# Minibinder variants against a cAMP-binding domain

The target was an alphaproteobacterial cAMP-binding domain, from CRP or a regulatory subunit of cAMP-dependent protein kinases.

Target sequence: MNPLIRKLERFTRLSDADKRLLQQAASARIVNYDSHQDIIAEGEEPNDVNLILGGWVCRYKQLADGGRQIMSFLLPGDLCDLNIFLLRRMDHALGTLTPVAVAKISRDLLEEMLNADPRLTQALWWEVLVTAAIHREWLVNIGRRTALERVAHLLCEVYVRQQAVGRVREGRCELPITQVELADALGLSAVHVNRTLRELRLSGLIDWRDKQLGIPDLDALTAVARFDPDYLHLDYEGERFDAGT

Starting binder sequence: SKREEKRKMIDAGLEELVIYIMLATGDNKDLKKLYKKLIKELIKFIDKNFDKVSLSAIFLFMFKMMFSLQDYQKDPNITLDEIEKKFEKDLKAM

This is the structural model for those sequences.
């Protein structure tokens, strides 16, 4: 099943017609990227909504000193901004961290999806709002949390986001990034990230090898991170609304 | 409550709409002034019709505002009056 459908169903149930339309959108035009390519560069004119079908993408800015700030991770099931076509020029880049498959969703197809069913309309807005909430939580993470909390929090977040789309098996999920990329996301040195990851591993809270993250006790890691998943809105919240009339 | 949740979703949606419109209008002062006016009119409409208009209708309308802005950016022959007339037509249909 396409990971966007799994993700949107964390908000509300979708009809079989909605699922067929979303599957059509995910299949219509697929582009494959190698790792460490830009899907779209800073300054380029955006044209399509990008749905991540497989692999990991980041939003990033290249800094004048040669460094990089990663501002978010985009995972399978994520839409790279439903509103991206409103920008005349990208103010940041979308770069691949792994080989990535992307479904390119045209504006016409997006309009069809938005007009098809009120539940789907609300689910797509939910996606916009959750994306904004994740960005706000990253600001709190970088601005106020300790290095131990920052690392643990981001690991909890990406684990829970992958769990939501059925990509966690036996307490393990994909974490196909480097410690340098994790450092770029957290505003920490690679040395500090390495030390912090060692502390988490020796405490038995994580196992990270072969591009896989194991979390034996999510509650324990959640406590270390002070992680509250409420900002991810994964608790079927769309069923509280009348879908339309 | 269900009504409180609807208000929270609308307010969050309005915040995102404002952010995207201010970014997309950029340095175009006349376009930005129009969209500030249209957002104020949308807020007034929502407040007056809160219990009559569904959340999905409001979200679809917000997407339509974004699409009209994209149309203007792609075709400079579209006038600000045409944007405003489309807004009024779409608002009436809601």

All structures here were computed rather than measured, so every effect on binding should be read as a prediction.

## Step 1: F67N

Binder Phe67, in helix 3, lay against the target's Arg107, Leu110, Glu111 and Leu114, and its backbone hydrogen-bonded to Arg107. Replacing it with asparagine was predicted to weaken binding greatly. The variant could not be placed reliably on the target, so its contacts were uncertain. A small polar amide probably could not cover this largely nonpolar patch, and the starting design was retained.

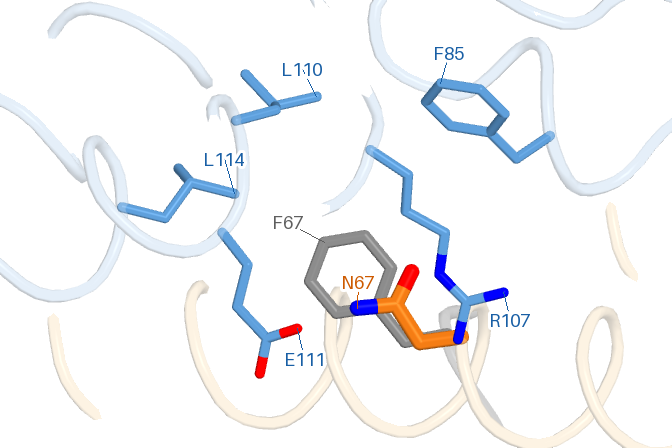
F67N near target Arg107, Leu110, Glu111 and Leu114, with the old side chain in gray, the new one in orange and target residues in blue. The close-ups each come from a single predicted structure, whose polar contacts are dashed; only those that persist from model to model count as bonds in the text.

## Step 2: Y20F

This edit removed the hydroxyl from binder Tyr20, a helix 1 residue touching target Asn83 and Leu86. The predicted effect was positive, making this the best design so far. Phe20 kept those neighbors and added target Val128, although binder Met66 lost contact with target Asn83 and Trp125. The site may have preferred a nonpolar side chain, since burying a hydroxyl without a good partner is costly.

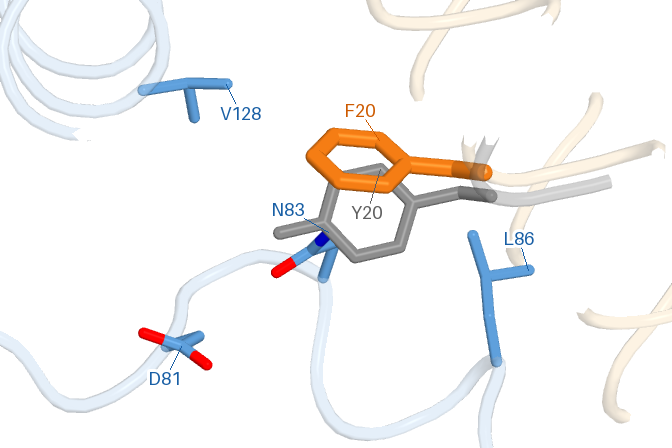
Y20F beside target Asp81, Asn83, Leu86 and Val128.

## Step 3: F20R/F67M

Arginine replaced binder Phe20, next to target Asn83, Leu86 and Val128, while methionine replaced binder Phe67, which covered target Phe85 and the patch from Arg107 to Leu114. The pair was computed to be highly unfavorable and was dropped. Arg20 formed a salt bridge with target Asp81 but gave up the ring's contacts, and Met67 reached only target Arg107. Lost nonpolar packing was the likely cause, though each edit's share was unknown.

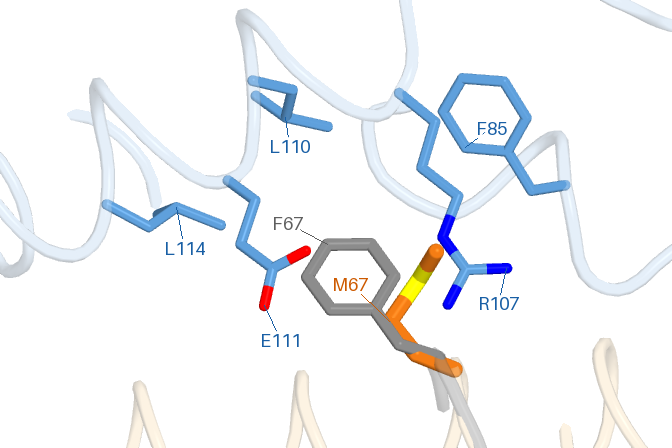
F67M with target Phe85, Arg107, Leu110, Glu111 and Leu114.

## Step 4: E5A/G13A

Two residues in binder helix 1 became alanine. Glu5 had touched target Arg240 and Phe241, forming a salt bridge with the former, and Gly13 had only grazed target Trp125 and Leu129. Together the edits were expected to help, and both were carried forward. Ala5 kept only the Phe241 contact, while Ala13 rested against Trp125. The added methyl may have filled a gap, and alanine's preference for helices may have steadied the binder, but neither edit was tested alone.

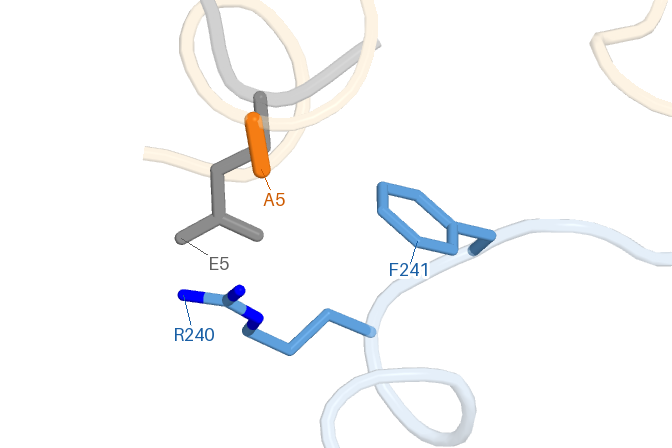
E5A next to target Arg240 and Phe241.

## Step 5: F67Y

A hydroxyl was added to binder Phe67, whose ring sat among target Phe85, Arg107, Leu110, Glu111 and Leu114. The variant was expected to be a much weaker binder than the best design so far and was set aside. Tyr67 lost Phe85, Leu110 and the backbone hydrogen bond to Arg107, although binder Phe20 and Met66 gained contacts. The nonpolar part of the pocket probably had no room or partner for a hydroxyl.

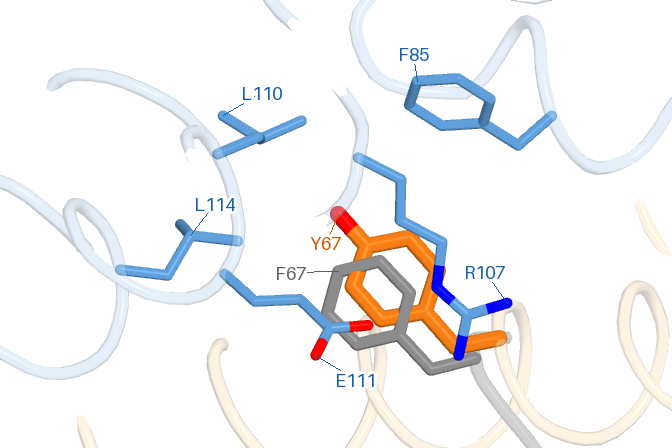
F67Y among target Phe85, Arg107, Leu110, Glu111 and Leu114.

## Step 6: M62L

Binder Met62, which leaned on target Trp125 from helix 3, became leucine. The edit was expected to hurt and was not kept. Leu62 still touched Trp125, so the contacts did not explain the result. A branched side chain may simply have fitted the indole less well than flexible methionine.

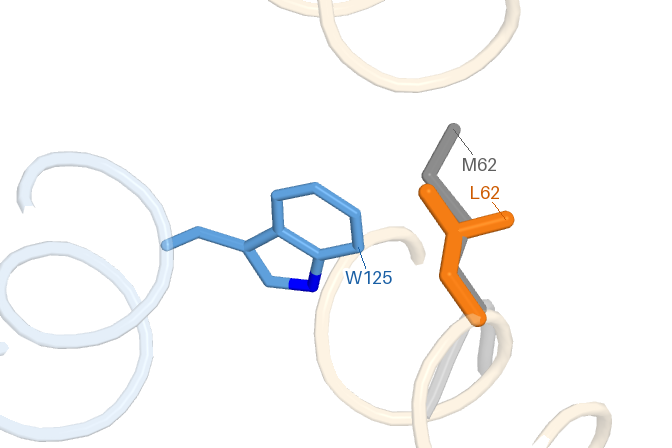
M62L beside target Trp125.

## Step 7: S56D/Q73R

These edits lay at opposite ends of binder helix 3. Ser56 had hydrogen-bonded to target Gln122 and the backbones of Pro118 and Ala243, while Gln73 had only brushed target Leu86 and Arg88. The predicted effect was roughly neutral, and the best design so far stayed unchanged.

Asp56 kept the Gln122 bond and touched target Pro118 and Arg119. Arg73 lay along target Arg88 and hydrogen-bonded to the backbone of target Phe85. Gains and losses may have cancelled, since contacts also shifted elsewhere, with binder Phe67 losing target Leu114.

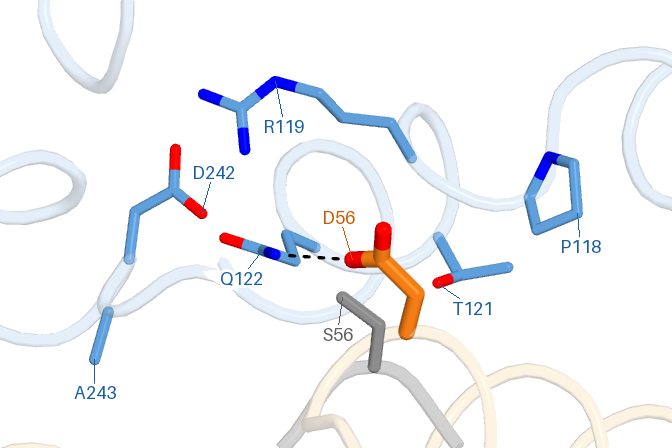
S56D with target Pro118, Arg119, Gln122 and Ala243.

## Step 8: L60M/Q73A

In binder helix 3, methionine replaced Leu60, a neighbor of target Leu114, and alanine replaced Gln73, at the fringe of target Leu86 and Arg88. The combination was predicted to weaken binding and was discarded. Met60 still met Leu114, whereas Ala73 had no lasting contact with the target. These small differences did not clearly explain the result or show which edit was responsible.

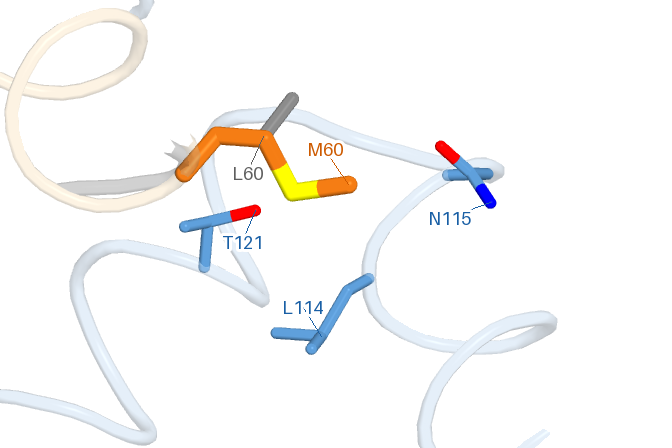
L60M near target Leu114, Asn115 and Thr121.

## Step 9: F59H

Binder Phe59, in helix 3, pressed against target Gln122 and Trp125, with a hydrogen bond from its backbone to Trp125. Histidine here was computed to be strongly unfavorable, so phenylalanine stayed. His59 still touched Trp125 but lost Gln122 and the hydrogen bond, and binder Met9 parted from target Trp126. The polar imidazole was probably a poor match for this hydrophobic part of the interface.

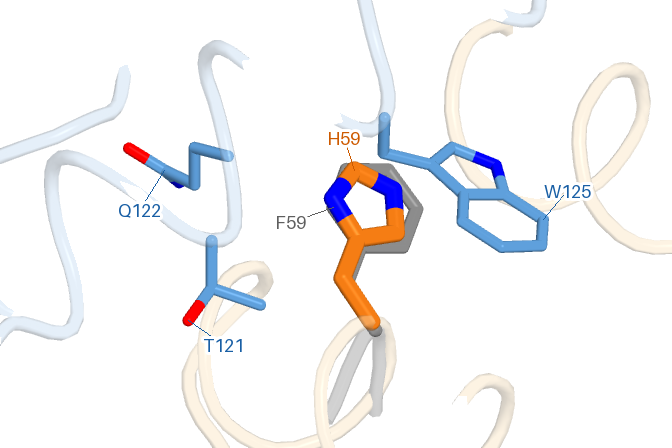
F59H with target Thr121, Gln122 and Trp125.

## Step 10: S56F/F63Y

Phenylalanine replaced binder Ser56, the hydrogen-bond partner of target Pro118, Gln122 and Ala243. Further along helix 3, tyrosine replaced binder Phe63, which contacted target Leu82, Leu114 and Trp125. The pair was expected to hurt substantially and was not adopted.

Phe56 lay against target Pro118, Arg119 and Gln122 and made a backbone hydrogen bond to target Thr121, but the serine's bonds were gone. Tyr63 lost Leu82, and binder Phe67 lost Leu114. Either bulk at position 56 or a buried hydroxyl at position 63 could have disturbed the fit.

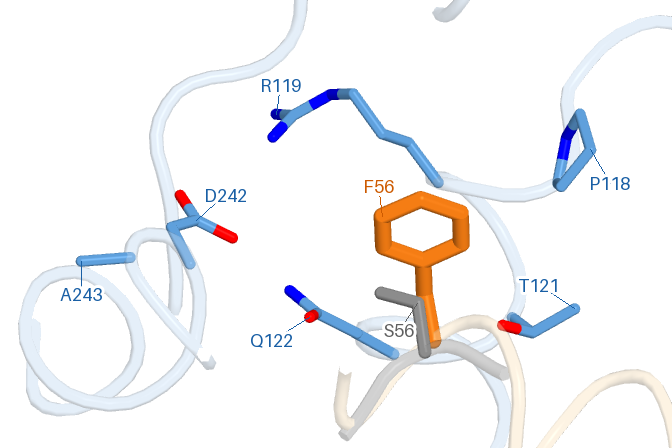
S56F among target Pro118, Arg119, Thr121, Gln122 and Ala243.

## Step 11: A24V/L60K

Binder Ala24, in light contact with target Leu86 from helix 1, became valine, and binder Leu60, against target Leu114, became lysine. The predicted effect was strongly negative, and neither edit was kept. Val24 met Leu86 more fully, Lys60 traded Leu114 for a hydrogen bond to target Asn115, and binder Phe20 shifted from target Val128 to Leu86. A charge beside the hydrophobic patch was a plausible cause, though crowding by valine could not be excluded.

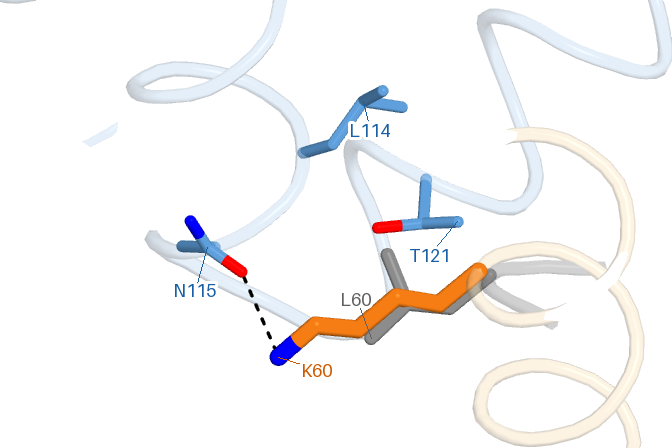
L60K near target Leu114, Asn115 and Thr121.

## Step 12: F20M/Q70H

Binder Phe20, touching target Asn83 and Val128, became methionine. Binder Gln70, a helix 3 residue that lay on target Phe85 and hydrogen-bonded to its backbone and to target Arg107, became histidine. Binding was predicted to stay about the same, so the best design so far was retained. Met20 kept only Asn83, while His70 preserved the Phe85 packing and the Arg107 bond. Both replacements seemed to conserve enough of the original chemistry.

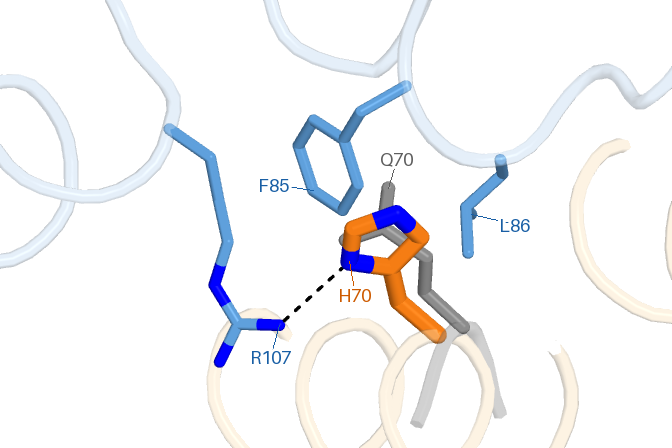
Q70H beside target Phe85, Leu86 and Arg107.

## Step 13: F67N/Q70V

Asparagine replaced binder Phe67 in the pocket between target Phe85 and Leu114, and valine replaced binder Gln70, which linked target Phe85 and Arg107 through hydrogen bonds. This variant was expected to be a far weaker binder and was dropped. Asn67 only skimmed target Arg107 and Glu111, and Val70 touched target Phe85, Leu86 and Arg107 without hydrogen bonding. Given step 1, losing the ring was probably enough to account for the result.

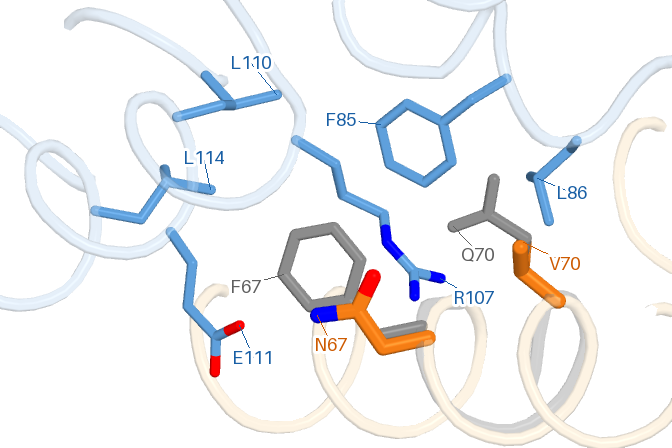
F67N/Q70V with target Phe85, Leu86, Arg107, Leu110, Glu111 and Leu114.

## Step 14: F59L

Binder Phe59, lying against target Gln122 and Trp125, was changed to leucine. The edit was predicted to strengthen binding and joined the best design so far. Leu59 kept those contacts and the backbone hydrogen bond to Trp125. Binder Met9 also reached Trp125, and binder Lys2 formed a salt bridge with target Asp242. Taken with F59H, this suggested that the site needed nonpolar character rather than a ring, and that leucine left its neighbors more room.

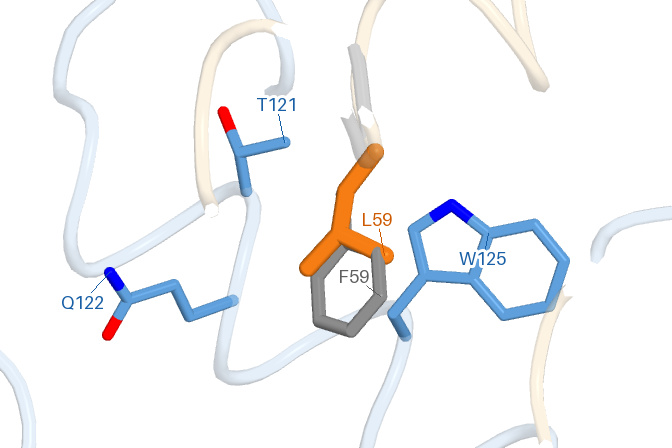
F59L with target Thr121, Gln122 and Trp125.

## Step 15: L23Q/A24G

In binder helix 1, Leu23 became glutamine and Ala24 became glycine; they had touched the target's loop residues Leu87 and Leu86, respectively. The pair was computed to be favorable and was carried forward. Gln23 stayed on Leu87, while Gly24 scarcely reached Leu86.

Elsewhere, binder Glu16 gained target Val128, binder Met66 gained target Phe85, and binder Gln73 hydrogen-bonded to the backbone of target Leu86. The target loop may have settled closer to helix 3, though the edits' roles could not be separated.

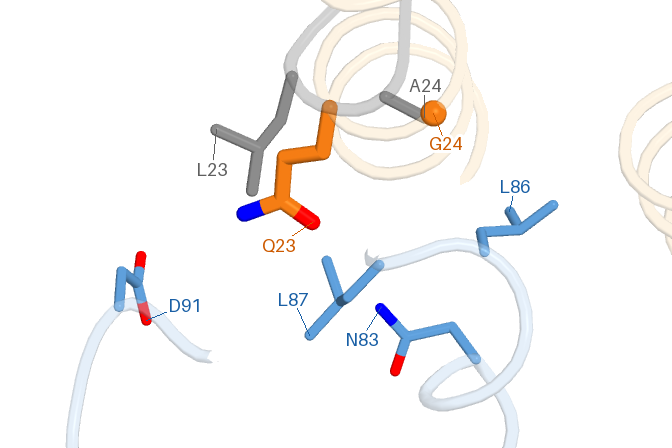
L23Q/A24G near target Asn83, Leu86, Leu87 and Asp91.

## Step 16: F63Q

Glutamine replaced binder Phe63, which sat between target Leu82, Leu114 and Trp125. The predicted effect was negative, and phenylalanine was retained. Gln63 kept Leu114 and hydrogen-bonded to target Asn83, but lost Leu82 and Trp125. Binder Ser56 also lost its bonds to target Pro118 and Gln122. The new polar contact apparently did not repay these losses.

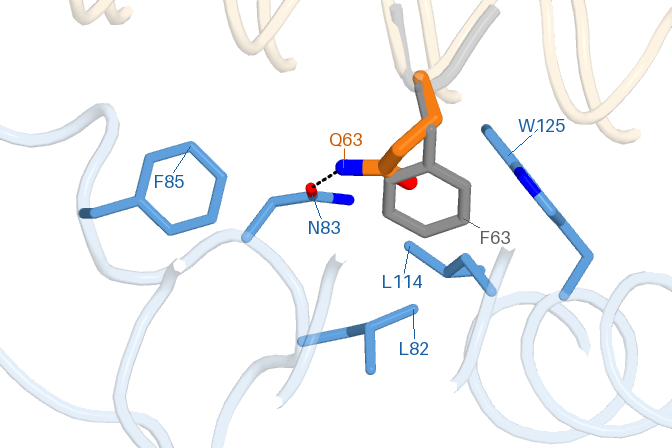
F63Q among target Leu82, Asn83, Leu114 and Trp125.

## Final design: E5A/G13A/Y20F/L23Q/A24G/F59L

The best design overall combined the edits from steps 2, 4, 14 and 15. It was expected to be a much stronger binder than the starting design, and its interface was modeled with confidence.

Final binder sequence: SKREAKRKMIDAALEELVIFIMQGTGDNKDLKKLYKKLIKELIKFIDKNFDKVSLSAILLFMFKMMFSLQDYQKDPNITLDEIEKKFEKDLKAM

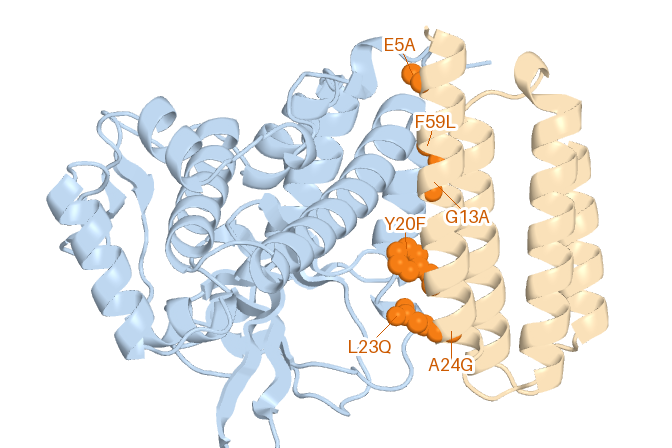
The whole final complex, with the target in pale blue, the binder in pale orange and side chains that differ from the start as orange spheres.

## What the predictions favored

The predictions favored a nonpolar face on binder helix 3, covering target Phe85, Leu110, Leu114 and Trp125. Binder position 67 had the clearest requirement, a plain phenyl ring, as every variant without it fared far worse. Binder Phe63 and Met62 were preferred to their replacements, and position 59 did best with leucine. Leucine also remained the choice at position 60, although it was only changed alongside other edits.

On binder helix 1, the predictions favored phenylalanine over tyrosine at position 20, alanines together at 5 and 13, and glutamine at 23 paired with glycine at 24. Binder Met9 filled the space by target Trp125, Leu129 and Phe241 but was never varied.

Polar residues bordered this core, with binder Ser56 bonding to target Pro118 and Gln122, and binder Gln70 and Asp71 to target Arg107. In paired edits, polar substitutes at binder positions 56, 70 and 73 were tolerated. The predictions argued against hydroxyls or other polar groups at binder positions 59, 63 and 67 and, less certainly, against positive charge at 20 or 60 and added bulk at 24 or 56. Variants that traded core nonpolar packing for a new hydrogen bond or salt bridge were consistently predicted to bind more weakly.